Scientist: The target is a Toprim domain-containing protein from Archaea: MEEAEEILGEIERLKESGKAVVAEGIKDLAALKKLGLKNIYIISAPLFEVCEKIGENNDETAILTDLDREGKLLYSKIKENLTRLGVKIDDRLRERLFRTKLVHMQGLDTYIENLMSS

The starting binder is this nanobody: EVQLVESGGGLVQPGGSLRLSCAASGFPNFANADIGWVRRAPGKGEELVARIDPSDGSTSYADSVKGRFTISADISKNTAYLQMNSLRVEDTAVYYCARGIYILLSGRIFGLYWGQGTLVTVSS

In silico complex, binder last:
């Protein structure tokens, strides 16, 4: 299976599940919404507060912070908080994205468009 | 377990009509992903015939079927429909229901879930 198909499949799986997705900011939210993801939380409040909101309504979460050093640190903090709250972490899409040149989640919609014929 | 089941195929004369159904079961969020039909004709490749986003009703169609085919969805029944009017011999194919559909740069059609297919034969 080609890497492109694996990434497309994981995006569709997230859409089907309706599980929570954590994004860093507004531009990331816009990109994810363009792809059809709906249950998106933005890190705009103290981290523990957003993680508690996630935990109140979700059993599982995908963490889609940026793939650079700062995004990895943020991912670790979010994962720690969510795990303490009993929330499972879905790393399937994130792990596939590390195999690409994508670094910032705000570019994910354009990256996906470039995998497809118009 | 998730499942897509097509029905409504059969033999019809040119100019006739058929309505295909795709019943989706086991999907927790039917409206969260697109659903559509891909057809495979004998000796030809795959073609994405029609697609609908159940959440907002937006649709798209292959040029070969525009004006003749209509896709719709009933969220309350977790079912999508393809109304095929003014059928032609070249519409003869196995029609597959699919979810999570993309047309790749290679021309291949990717779908996360597929049905078993239903045969439509248009012949006098």
């Amino acid at each position: 299976m080609e890497e492109a198909e694996e990434i497309l499949g994981e995006i569709e799986r997230l859409k089907e599940s309706g599980k929570a997705v954590v994004a860093e900011g507004i531009k990331d939210l816009a990109a994810l919404k363009k792809l059809g993801l709906k249950n998106i939380y933005i890190i705009s409040a103290p981290l523990f507060e957003v993680c508690e909101k996630i935990g109140e309504n979700n059993d599982e979460t995908a963490i889609l912070t940026d793939l650079d050093r700062e995004g990895k640190l943020l991912y670790s903090k979010i994962k720690e908080n969510l795990t303490r709250l009993g929330v499972k972490i879905d790393d399937r899409l994130r792990e596939r994205l590390f195999r690409t040149k994508l670094v910032h989640m705000q570019g994910l919609d354009t990256y996906i468009e470039n995998l497809m014929s118009s | 377990e998730v499942q897509l089941v097509e029905s409504g195929g059969g033999l019809v004369q040119p100019g006739g009509s058929l309505r295909l159904s795709c019943a989706a079961s086991g999907f927790p969020n039917f409206a969260n992903a697109d659903i559509g039909w891909v057809r495979r004709a004998p000796g030809k490749g795959e073609e994405l015939v029609a697609r609908i986003d159940p959440s907002d009703g937006s649709t798209s169609y292959a040029d070969s079927v525009k004006g003749r085919f209509t896709i719709s969805a009933d969220i309350s029944k977790n079912t999508a429909y393809l109304q095929m009017n003014s059928l032609r011999v070249e519409d003869t194919a196995v029609y597959y229901c699919a979810r999570g559909i993309y047309i790749l740069l290679s021309g291949r059609i990717f779908g996360l879930y597929w049905g078993q297919g239903t045969l439509v034969t248009v012949s006098s």

Colleague: All structures and binding outcomes here are computational estimates, and none has been measured.

Scientist: Numbering sequentially along each chain, the first step is Y113E in CDR3. Does it improve the binder?

Colleague: It appears not; predicted binding worsens greatly. The binder's Tyr113 rests against the target's Glu16, whereas the variant has no reliable pose. Replacing that ring with an acid probably sets two negative charges against each other. The starting design remains our reference, the best so far.

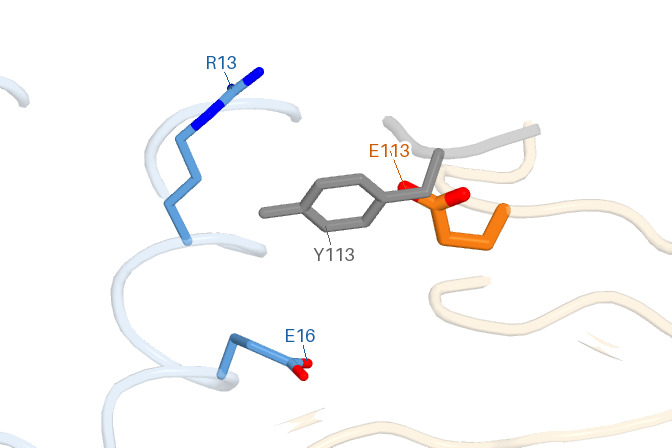
Y113E beside target Arg13 and Glu16, with the old side chain gray, the new one orange and target residues blue. Dashes in these pictures mark polar contacts in a single prediction; the text goes by what most predictions agree on, which may be fewer bonds.

Scientist: Does R108Y, also in CDR3, favour binding or disfavour it?

Colleague: Disfavours it, by prediction. The binder's Arg108 forms a salt bridge with target Glu5. Neutral tyrosine cannot supply that charge pairing, which may be why the variant cannot be placed with confidence.

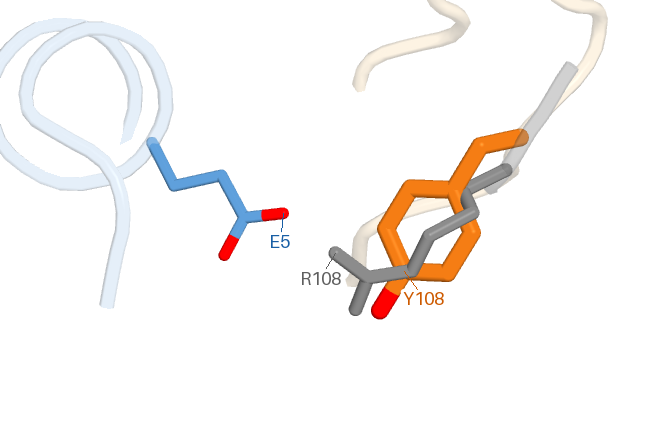
R108Y near target Glu5, with the variant laid onto the earlier pose.

Scientist: What is your verdict on R99K in CDR3: a help, a hindrance, or neither?

Colleague: A large predicted hindrance. The binder's Arg99 makes a salt bridge to target Glu16, and with lysine no dependable pose emerges. The charge is preserved, so arginine's reach or its broad hydrogen-bonding tip seems to matter.

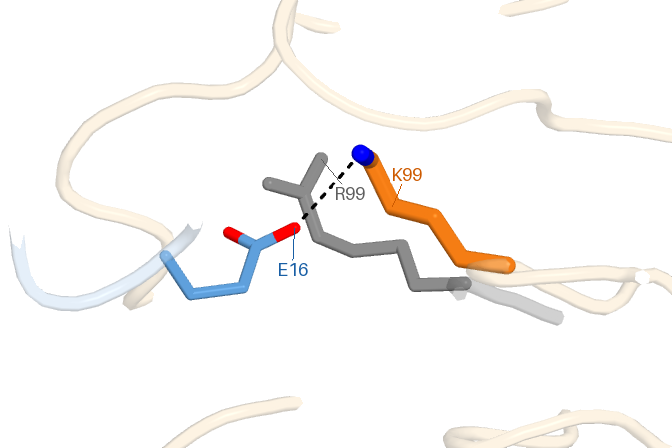
R99K beside target Glu16.

Scientist: Relative to the reference, is the CDR3 variant Y102F a tighter or a looser binder?

Colleague: Looser, as modelled. The binder's Tyr102 lies against target Leu8, Glu12 and Met116 and hydrogen-bonds to Glu12. The variant's pose is uncertain, but phenylalanine lacks only the hydroxyl, suggesting that this polar tip helps anchor the ring.

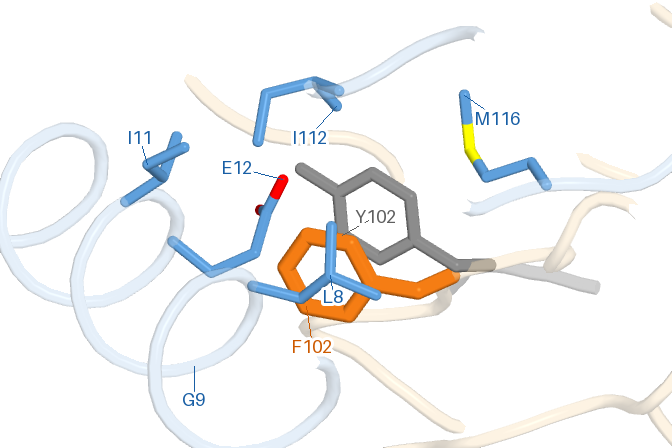
Y102F laid onto the earlier pose, near target Leu8, Glu12 and Met116.

Scientist: Is the binder improved by L104F in CDR3?

Colleague: It appears not; predicted binding hardly changes. The binder's Leu104 touches target Glu5, while phenylalanine meets Met116 instead. Elsewhere, binder Asp53 gains a salt bridge to target Lys38, but binder Ala33 and Tyr102 lose some packing. These shifts may cancel, and leucine stays.

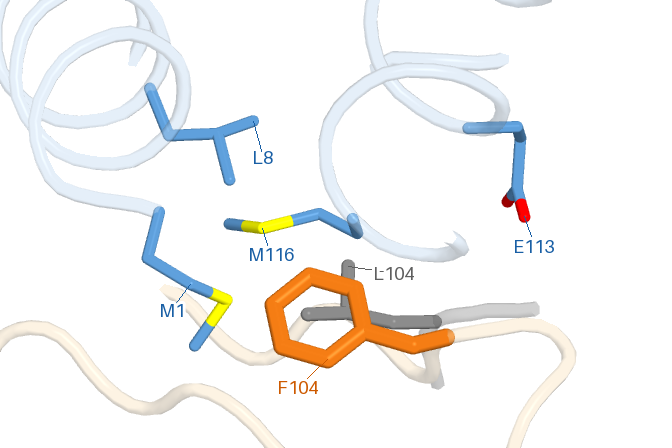
L104F near target Leu8, Glu113 and Met116, with the old binder laid onto the new pose.

Scientist: Does I103V, next door, favour binding or disfavour it?

Colleague: Favours it, in the predictions. Either residue hydrogen-bonds to target Ser117, backbone to backbone, which needs no particular side chain. Binder Ala33 loses its packing against target Glu16, so the contacts don't explain the gain. Val103 joins the reference.

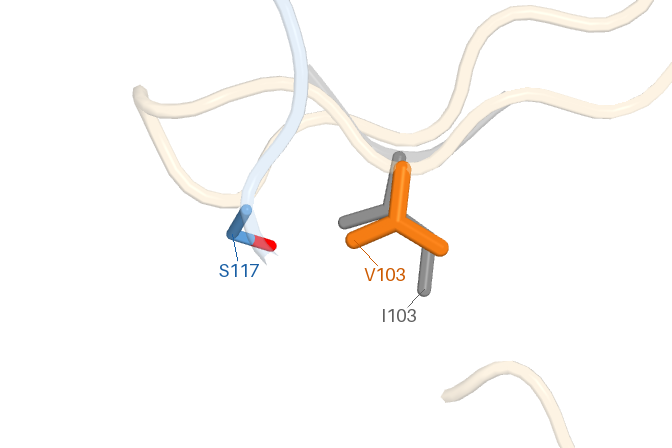
I103V beside target Ser117.

Scientist: How would you judge F27R in CDR1: help, hindrance, or neither?

Colleague: A predicted help. The binder's Phe27 leans on target Glu16, whereas arginine finds no lasting partner. Binder Val2, Asn29 and Tyr113 pick up packing against that glutamate. A positive charge may suit this acidic helix even without a fixed salt bridge. Arg27 is carried forward.

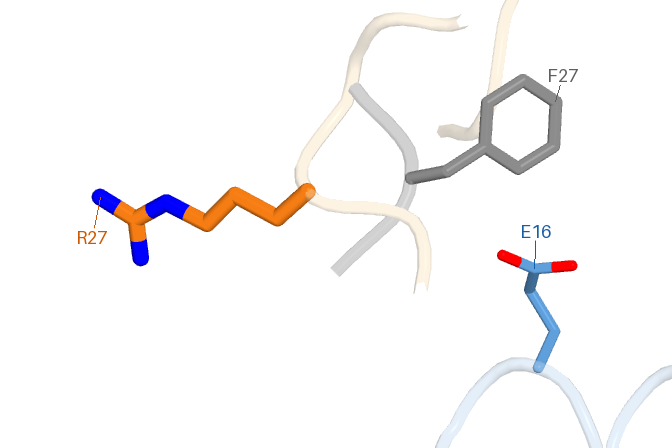
F27R beside target Glu16.

Scientist: Against that reference, does F110P in CDR3 bind more tightly or more loosely?

Colleague: Far more loosely, by prediction. The binder's Phe110 covers target Glu5, Leu8 and Gly9, where glycine's lack of a side chain leaves room for a ring. Proline yields no credible pose; it probably loses that cover and may distort the loop.

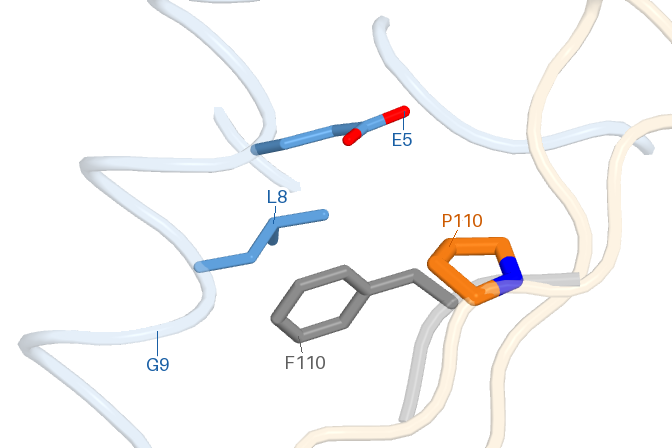
F110P laid onto the earlier pose, near target Glu5, Leu8 and Gly9.

Scientist: Does A33L in CDR1 improve the binder?

Colleague: It appears so; computed binding strengthens. The binder's Ala33 only grazes target Glu12 and Lys15, while leucine nestles against both and Glu16, plausibly using the nonpolar stems of these charged side chains. Binder Arg27 also gains a salt bridge to Glu16, though Val2 and Asn29 give up packing there. Leu33 enters the reference.

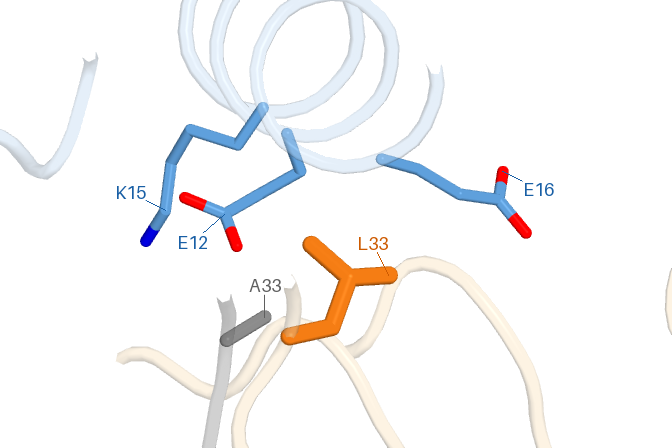
A33L beside target Glu12, Lys15 and Glu16.

Scientist: Is L112V in CDR3 favourable or unfavourable?

Colleague: Strongly unfavourable, as modelled. The binder's Leu112 spans target Gly9, Glu12 and Arg13. Valine keeps the latter two but misses Gly9, and binder Tyr102 loses touch with target Ile112. Leucine's extra length seems necessary for a snug fit.

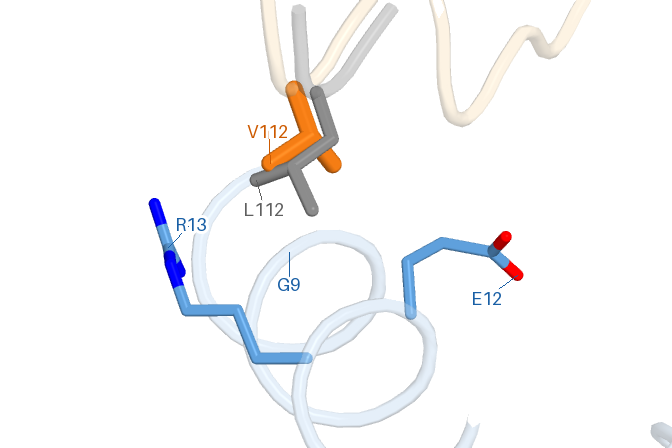
L112V beside target Gly9, Glu12 and Arg13.

Scientist: And your verdict on Y102I in CDR3?

Colleague: A predicted hindrance. Isoleucine still meets target Leu8, Glu12 and Met116, but loses tyrosine's contact with Ile112 and its hydrogen bond to Glu12. Binder Arg27 also comes near the like charge of target Arg13. As with phenylalanine, nonpolar packing alone seems insufficient.

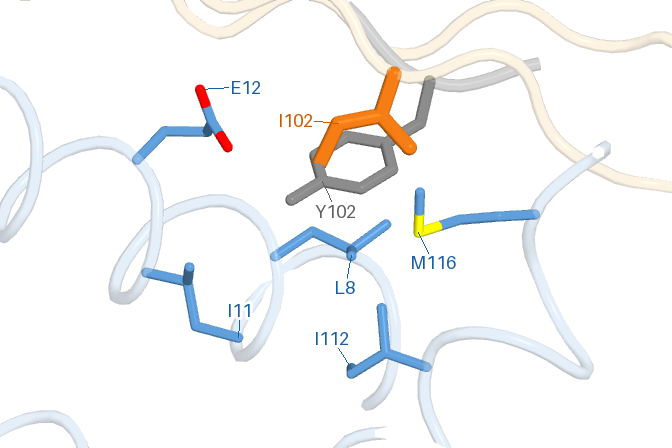
Y102I near target Leu8, Glu12, Ile112 and Met116.

Scientist: Made on the current reference, does L104F give a tighter or a looser binder?

Colleague: Neither; expected affinity roughly matches the reference. The side chain trades target Glu5 for Leu8, Glu113 and Met116. Binder Tyr102 switches its hydrogen bond from target Glu12 to Glu113, and binder Asp53 pairs with target Lys38, while CDR1 loses some contacts. It looks like an even exchange, and leucine stays.

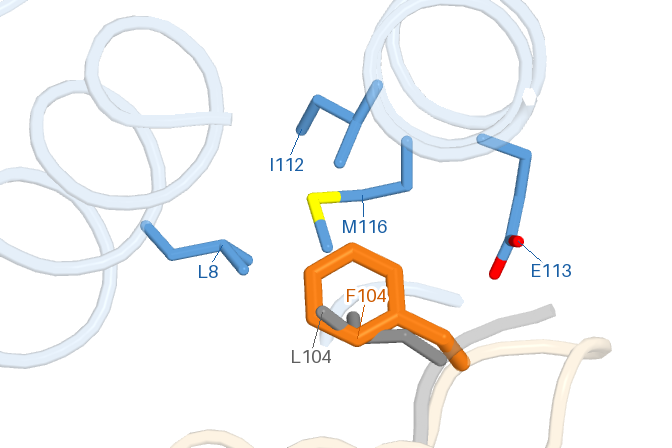
L104F near target Leu8, Glu113 and Met116, with the old binder laid onto the new pose.

Scientist: Is the binder improved by F110R in CDR3?

Colleague: It appears not; predicted binding falls sharply. Arginine could in principle pair with target Glu5, yet no convincing pose results. Charge apparently cannot replace the ring lying over target Leu8 and Gly9.

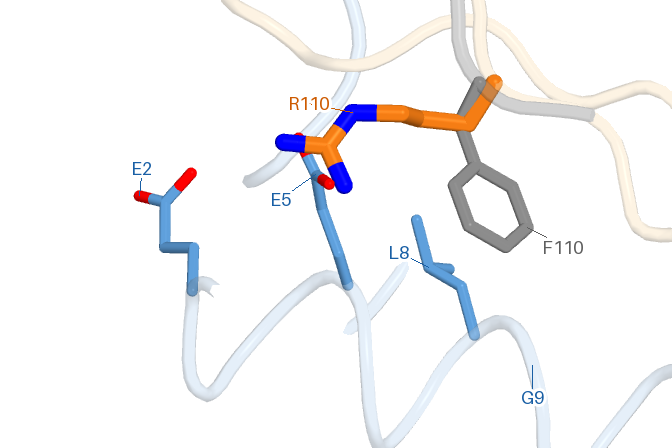
F110R laid onto the earlier pose, near target Glu2, Glu5, Leu8 and Gly9.

Scientist: Does L112K in CDR3 favour binding or disfavour it?

Colleague: Disfavours it heavily, by prediction. Leucine fits against target Gly9, Glu12 and Arg13, while lysine leaves the pose unresolved. Lysine has the length valine lacks, but burying its charge beside Arg13 is probably costly.

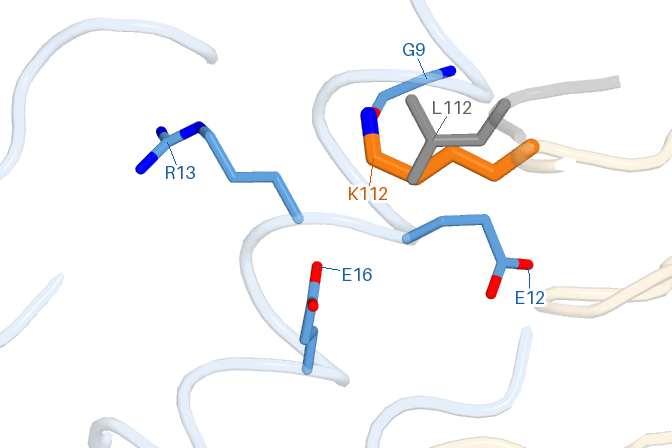
L112K beside target Gly9, Glu12, Arg13 and Glu16.

Scientist: Would you call F110I a help, a hindrance, or neither?

Colleague: A severe hindrance to modelled binding. Isoleucine is hydrophobic, yet it too gives no trustworthy pose. Taken with proline and arginine, this suggests that the target patch around Gly9 needs a broad, flat ring.

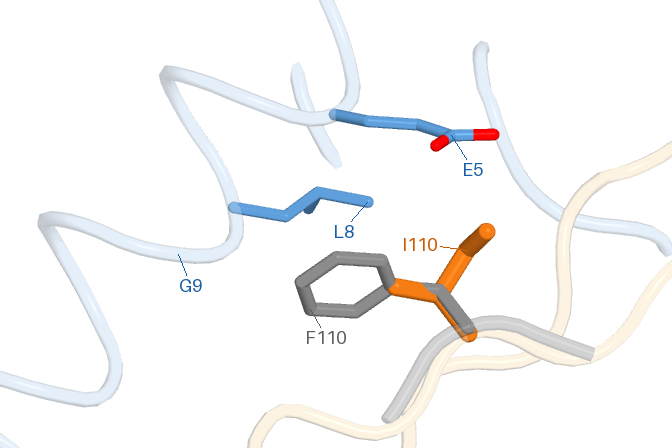
F110I laid onto the earlier pose, near target Glu5, Leu8 and Gly9.

Scientist: The next step is G100D in CDR3. Tighter or looser than the reference?

Colleague: Much looser, as computed. The binder's Gly100 just brushes target Glu12, and the variant has no settled pose. Aspartate likely crowds the space and repels that glutamate.

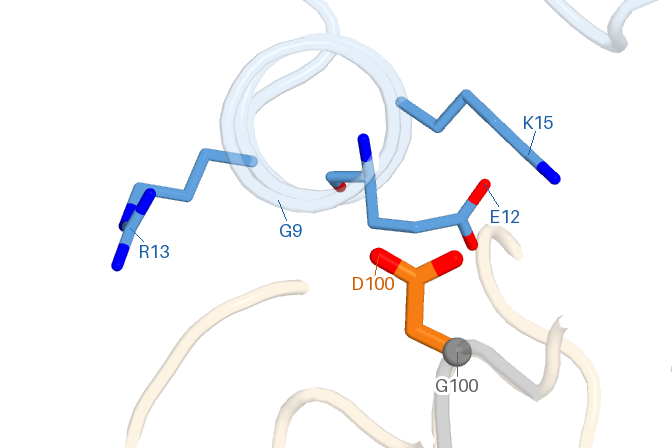
G100D laid onto the earlier pose, near target Gly9, Glu12, Arg13 and Lys15.

Scientist: Does L33Y in CDR1 improve the binder?

Colleague: It appears not; predicted binding is far weaker. The binder's Leu33 sits among target Glu12, Lys15 and Glu16, but the tyrosine variant cannot be placed reliably. Alanine seems too small for this spot and tyrosine too bulky.

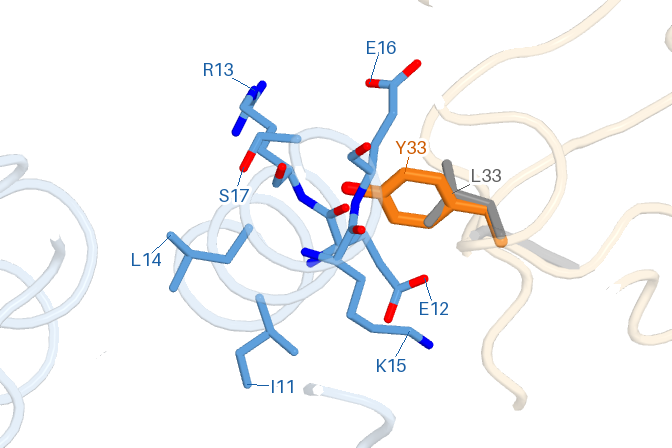
L33Y laid onto the earlier pose, near target Glu12, Lys15 and Glu16.

Scientist: Which design ranks best overall?

Colleague: The one carrying I103V, F27R and A33L, predicted to bind far better than the start: EVQLVESGGGLVQPGGSLRLSCAASGRPNFANLDIGWVRRAPGKGEELVARIDPSDGSTSYADSVKGRFTISADISKNTAYLQMNSLRVEDTAVYYCARGIYVLLSGRIFGLYWGQGTLVTVSS

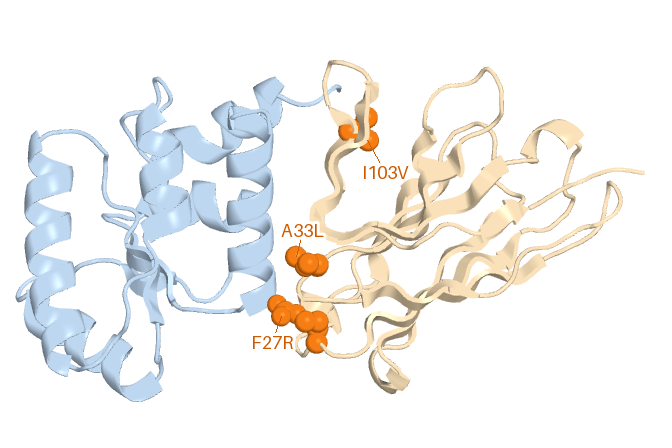
The final complex, with the target pale blue, the binder pale orange and side chains differing from the start as orange spheres.

Scientist: So what does this target want from a binder?

Colleague: The predictions favour close packing along the target helix from Glu5 to Glu16. On the binder, that means a flat ring at 110, leucines at 33 and 112, and tyrosine with its hydroxyl at 102. Beside these, binder Val103 and Leu105 make backbone hydrogen bonds to target Ser117 and Leu115.

They also favour arginines facing the target's acids: binder Arg108 at Glu5, and Arg27 at Glu16, which binder Tyr113 also holds. Arg99 is worth keeping too, although its starting salt bridge is not among the final contacts.

They argue against acids near target Glu12 or Glu16, charges at binder positions 110 and 112, and a bulky ring at 33. Even mild swaps, such as lysine at 99 or valine at 112, carry a large predicted cost, so shape appears to count as well as charge.